Scientist: The target is 30S ribosomal protein S6 from Phascolarctobacterium.

Target sequence: MRKEYEMVFIVKPIEKKQFEVAIQKIENIITDNGDDIKVTERWGKKHIAYQINGFNEGLFAFIIFQAEDKTVKNLEKMINHTDEIIQNMIIRKEMESSKQLYRLK

Starting minibinder: SKEEIAELAAKLLEEIEKNGSNIVTIVVNGKTYTITIPEELVEQVISLYKDGESSRGKLIAVFLLADYLQEKIKQQQ

The two are predicted to dock like this:
């Protein structure tokens, strides 16, 4: 069953080439499974008010996609092997759920 | 899990905005943690959260707070 997901991830600020590579790898995993990318946004370099892996800034990207759960598991697996991605979060969007903790629209 | 921490972070953001407090108490796996959130981070996440023009600001705010909380929980274990 395909569900809508939102993803944020951060790439090391000194890895600008790898930022684009990471976005492409994520998009390829989604499309290779026949799933749909709805939005890809490059937020660029942003300050972080605490340190992540010693960095006070990072290259932020945001992706909305519709996919099967196995695609999310494949993304998590790839991210675990991608040192340039210093943090990520993938959240399933629930349009009618009382469990929706933040406004997604 | 990250999803559980994200839900907690979203709830805490509403509380922080209302009360202005940078000290939170959370329960994870039956263990209580008291975590002080840096004032700069509080300002950053509240600014992102209140920029309600798009859900992206709220998602970033939740993401940053959740990541900070997860790291601090790990450090206290």

Colleague: Every structure and binding change here is a computational prediction rather than an observation.

Scientist: What happens to binding in the Q44->K + S55->D variant?

Colleague: It likely drops sharply, so the starting design remains the incumbent. Binder Q44, on helix 2, hydrogen-bonds to the target backbone at H47 and A49, while S55, on helix 3, has no lasting contact. The variant cannot be placed reliably. Lysine can donate hydrogen bonds but not accept them, so it may replace glutamine poorly.

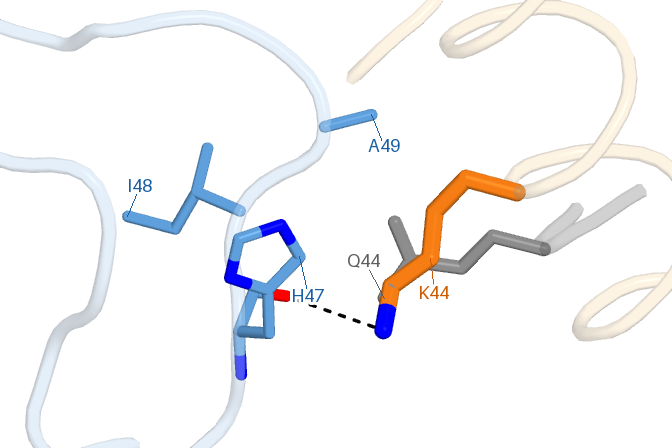
Binder edit Q44->K near target H47, I48 and A49, with the old side chain gray, the new one orange and target residues blue. Dashes in these pictures mark polar contacts in a single prediction; the description keeps to bonds found in a majority of the models.

Scientist: If we make F63->L + L64->Q, do we lose affinity?

Colleague: Yes, predicted affinity falls steeply. On helix 3, F63 covers a largely hydrophobic target patch including V8, I10, F60 and M89, and L64 rests against target Y50 and F60. No dependable arrangement emerges for the variant. Shrinking one side chain while making its neighbor polar plausibly undermines this packing.

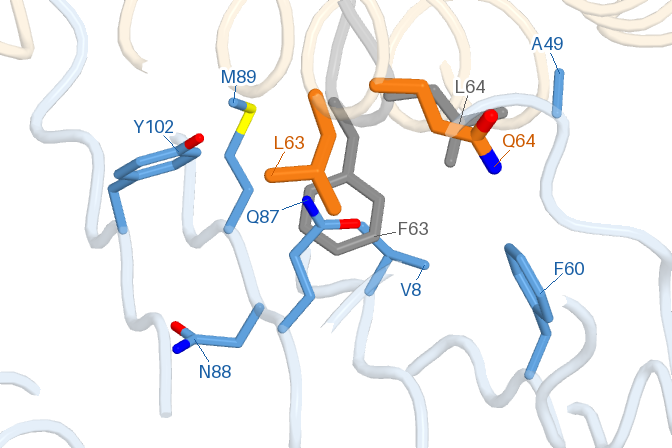
F63->L + L64->Q amid target V8, F60, Q87 and M89.

Scientist: Is S55->R + D67->T bad news for binding?

Colleague: No, it's predicted to be good news, and this becomes the incumbent. The new R55 forms a salt bridge with target E6. Farther along helix 3, D67 hydrogen-bonds to target Y50 and Q87, whereas T67 simply rests against Q87. The binder also shifts. Pairing with an acid and removing a charge near a hydrophobic patch could each help.

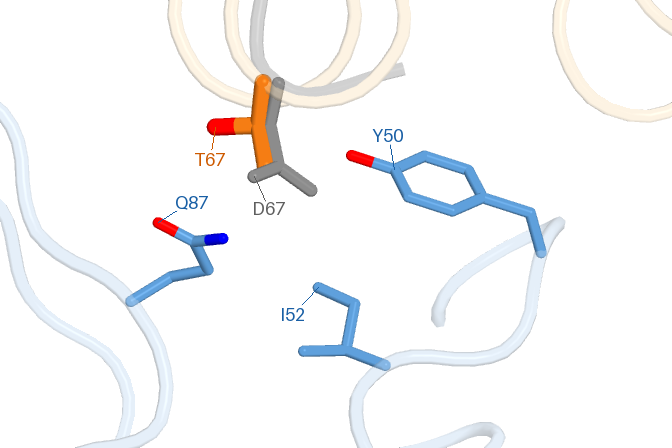
D67->T beside target Y50, I52 and Q87.

Scientist: Is G52->L + V62->L likely to strengthen binding?

Colleague: No, it probably weakens it. Binder loop position 52 stays clear of the target. On helix 3, V62 touches target M89, and leucine reaches Y102 as well, but the binder moves and its L59 loses target W43. The longer side chain may crowd the interface, or the loop may need glycine's flexibility.

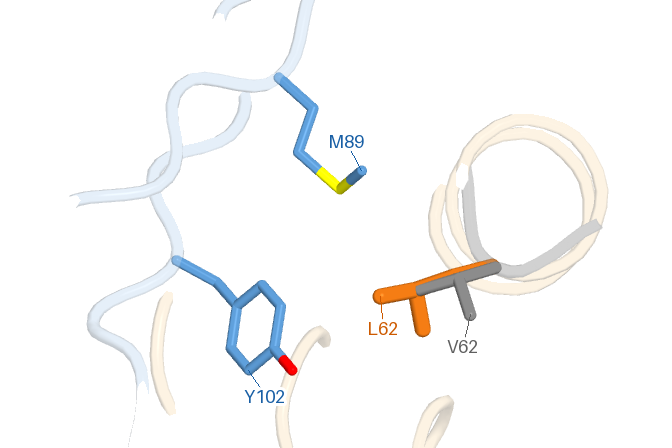
V62->L beside target M89 and Y102.

Scientist: Is the K50->R + L59->I + E71->Q variant an upgrade or a downgrade?

Colleague: A predicted upgrade, and our new incumbent. Binder position 50 has no lasting contact either way. As the binder resettles, I59 keeps leucine's contact with target F62 and trades W43 for V8 and I91. Unlike the glutamate, Q71 engages the target, lying against Y50 and hydrogen-bonding to the Q51 backbone. A better hydrophobic fit and an extra polar anchor on helix 3 are both plausible causes.

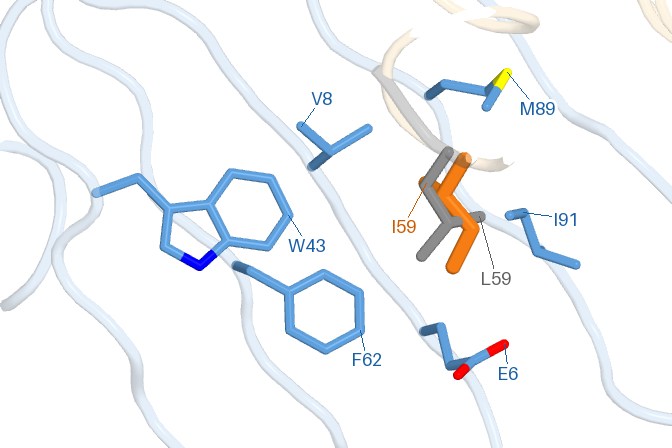
L59->I among target V8, W43, F62 and I91.

Scientist: After E3->Q + E40->H + F63->Y + A66->G, does binding go down?

Colleague: Yes, far down in the prediction. The binder shifts, and its Q3 reaches target I91 and the R92 backbone, but H40 lacks glutamate's hydrogen bond to target H47. Y63 bonds to the target's M89 backbone while giving up much of phenylalanine's patch, including I10 and F60. G66 loses alanine's contact with target L104. The hydroxyl may suit that patch badly, and glycine tends to loosen helices.

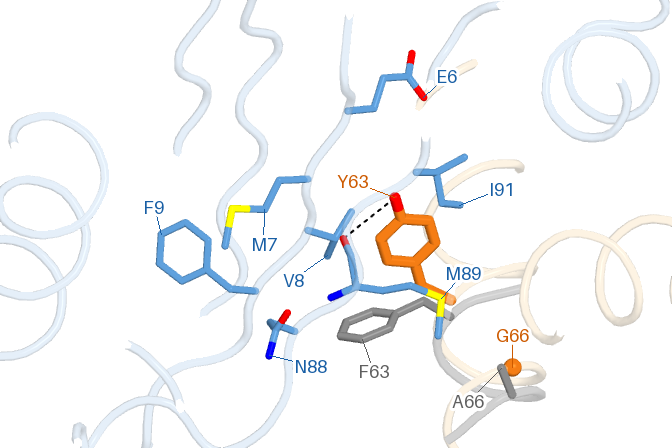
F63->Y + A66->G near target V8, M89 and I91.

Scientist: What happens to binding in the A6->D + R55->Y + L64->A + Y68->V variant?

Colleague: It likely falls a long way, with no trustworthy placement. In the incumbent, A6 on helix 1 touches target Y102 and L104, R55 pairs with target E6, and L64 and Y68 meet target F60 and Y50, respectively. The edits put charge into a nonpolar contact, remove a salt bridge's positive partner and shrink two packing residues. Any of these could matter.

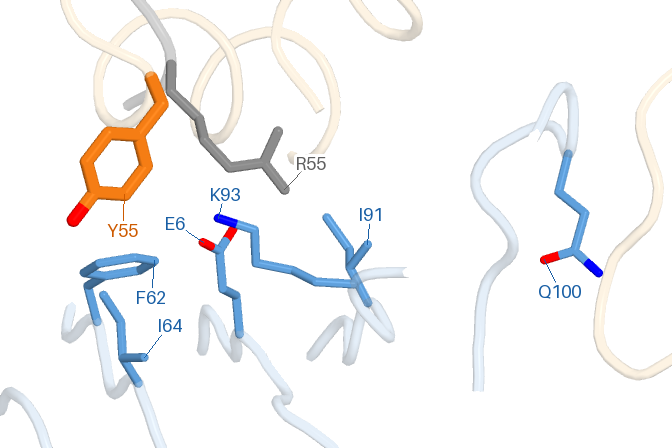
R55->Y near target E6, K93 and Q100.

Scientist: If we make K2->N + A6->V + R55->S + F63->L, do we lose affinity?

Colleague: No, predicted affinity holds, and the incumbent stays. Binder N2 gives up lysine's contact with target K105 but hydrogen-bonds to the L104 backbone, and V6 adds target M89. S55 loses the salt bridge, while L63 retains target V8, I10, Q87 and M89 from phenylalanine's wider patch. Gains may offset losses. Leucine is tolerated here, which casts suspicion on L64->Q in the earlier pair.

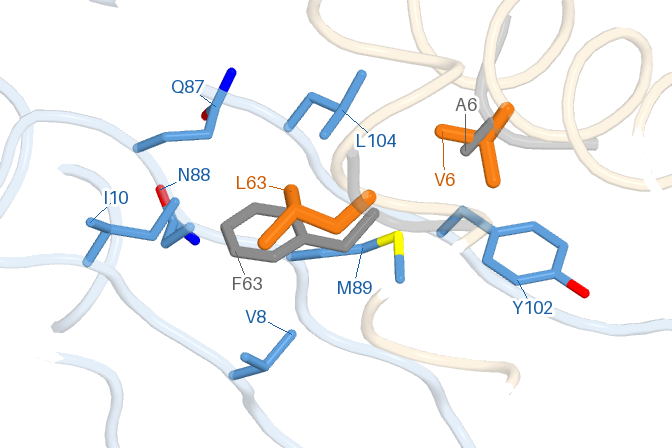
F63->L and A6->V near target V8, I10, M89 and L104.

Scientist: Is A6->V + E7->K bad news for binding?

Colleague: No, it's predicted to be neither good nor bad, so we keep the incumbent. V6 again adds target M89 to alanine's contacts, and binder position 7 touches target Y102 with either charge. An extra contact need not bring a gain.

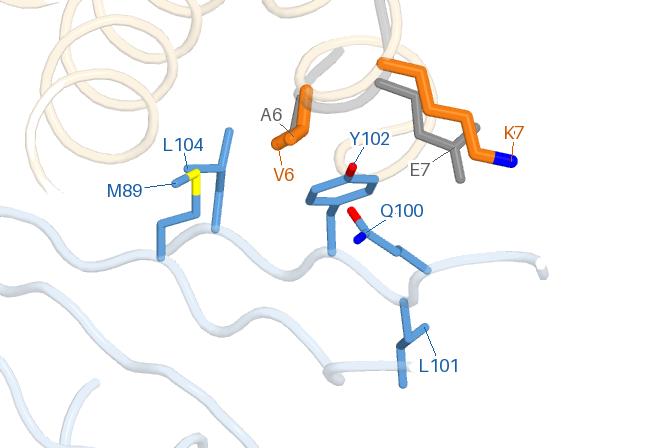
A6->V + E7->K near target M89, Y102 and L104.

Scientist: Is I60->R + A66->E likely to strengthen binding?

Colleague: No, it probably weakens it. Binder R60 keeps isoleucine's contact with target W43 and adds F60 and K46, but that brings two positive charges together. E66 loses alanine's contact with target L104 and only grazes M89. Both repulsion and lost nonpolar packing could contribute.

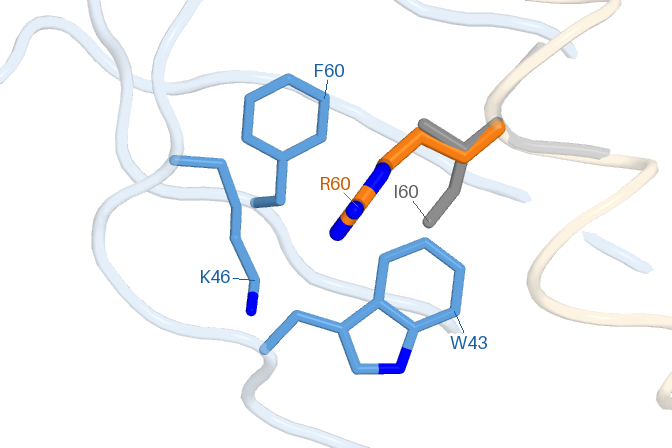
I60->R beside target W43, K46 and F60.

Scientist: Is the I5->L + V62->L variant an upgrade or a downgrade?

Colleague: A predicted downgrade. Binder position 5 stays off the target, and L62 again adds target Y102 to valine's M89 contact. Both variants with L62 fare worse, which suggests leucine fits poorly, though it never appears alone and the contacts show no clear reason.

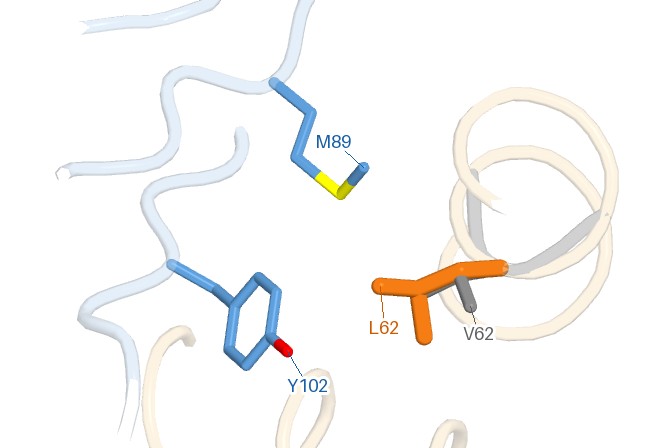
V62->L next to target M89 and Y102.

Scientist: After K2->N + A6->V + K58->Y + I60->A, does binding go down?

Colleague: No, it is predicted to go up, making this the incumbent. Binder N2 bonds to the target's L104 backbone, and V6 trades target Y102 for M89 while keeping L104. Position 58 has no lasting contact, and A60 still touches target W43. Elsewhere, binder T67 gains a hydrogen bond to target Q87 and Q70 reaches L104. The smaller residue at 60 may let helix 3 settle better, but no edit is isolated.

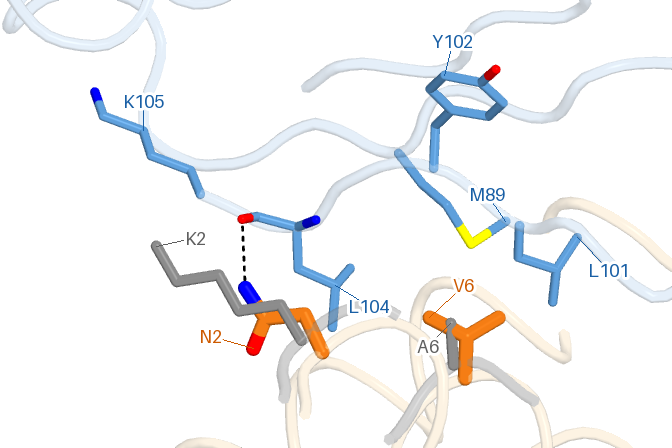
A6->V and K2->N near target M89, Y102, L104 and K105.

Scientist: What happens to binding in the E40->N + Q44->L + F63->Y + T67->I variant?

Colleague: It likely drops heavily. Binder N40 swaps the hydrogen bond to target H47 for one to the A49 backbone, and L44 loses glutamine's backbone bonds. Y63 bonds to target E6, again abandoning I10 and F60. I67 loses threonine's bond to target Q87 and its contacts with Y50 and I52. Helix 1 also slips off target L104. Those polar anchors may help position the whole binder.

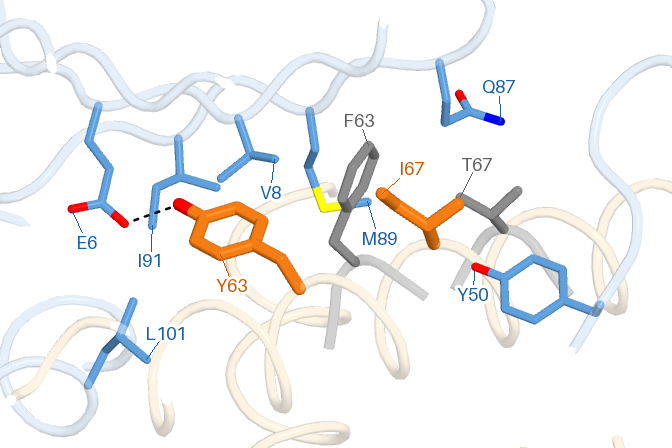
F63->Y and T67->I near target E6, V8, Y50 and Q87.

Scientist: If we make Q44->Y + I59->H + V62->D + Y68->V, do we lose affinity?

Colleague: Yes, the predicted loss is large, and the variant has no reliable placement. In the incumbent, Q44 and Y68 hold the target loop from H47 to Y50, I59 meets target V8, F62 and I91, and V62 meets M89. Polar histidine and charged aspartate probably suit those hydrophobic partners badly, though the other edits may contribute.

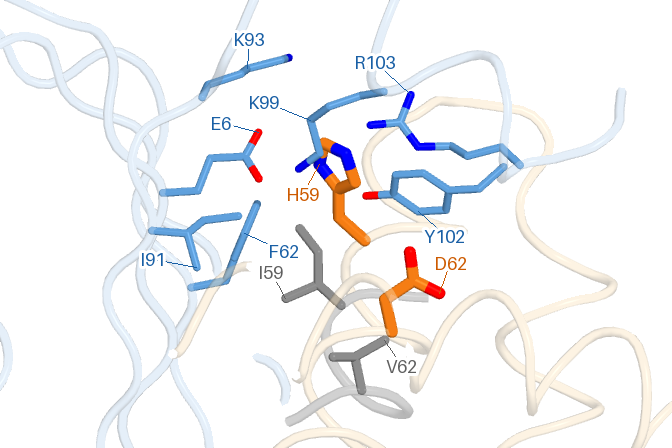
I59->H and V62->D near target E6, F62, I91 and Y102.

Scientist: Is E40->G + L41->K + R55->K + Y68->F bad news for binding?

Colleague: Yes, very bad news in the prediction. Binder G40 loses the bond to target H47, and K41 hydrogen-bonds to target Y50 but drops leucine's A49 contact. K55 no longer pairs with target E6, despite keeping the charge. F68 still touches target Y50 without the backbone bond, and helix 1 leaves target L104. Several anchors loosening together may explain it.

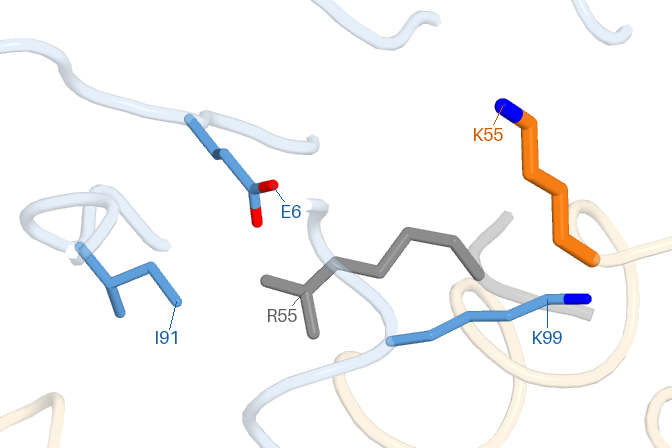
R55->K near target E6, I91 and K99.

Scientist: Is S1->D + I26->V + L48->E likely to strengthen binding?

Colleague: No, it's probably neutral, so the incumbent stands. None of these binder positions has a lasting target contact beforehand. Only E48, on helix 2, gains one, a salt bridge with target K46. If exposed, that pair may gain little over contact with water.

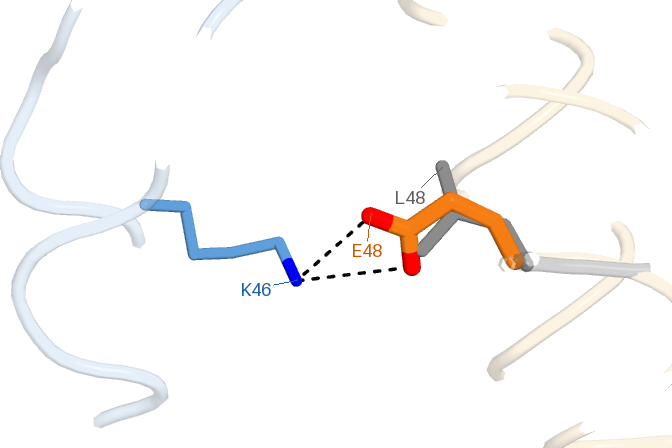
L48->E beside target K46.

Scientist: Which design is best overall?

Colleague: The incumbent, carrying K2->N + A6->V + K50->R + S55->R + K58->Y + L59->I + I60->A + D67->T + E71->Q. It is predicted to bind far better than the start, with a confidently modelled interface.

Final sequence: SNEEIVELAAKLLEEIEKNGSNIVTIVVNGKTYTITIPEELVEQVISLYRDGESRRGYIAAVFLLATYLQQKIKQQQ

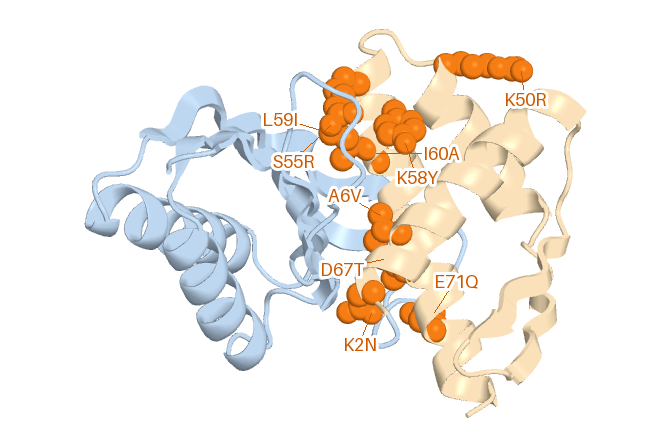
The final complex, with the target pale blue, the binder pale orange and side chains that differ from the start as orange spheres.

Scientist: What does this target want from a binder?

Colleague: The predictions favor a nonpolar face on helix 3 against the target's strands. That means I59 against target V8, F62 and I91, V62 against M89, F63 across V8, I10, F60 and M89, and L64 against F60. Alanine suffices at binder positions 60 and 66, facing target W43 and L104.

Around that core, they favor binder R55 and R56 paired with target E6 and E41, and uncharged T67 bonded to target Q87. Binder E40, L41, Q44, Y68 and Q71 hold the target loop from H47 to Q51 through hydrogen bonds and packing, while N2 and V6 secure target L104.

They argue against leucine at binder position 62, tyrosine at 63, polar or charged replacements in the core, positive charge beside target K46, and removing the loop's hydrogen-bond partners. Since every variant combines edits, these preferences remain inferences.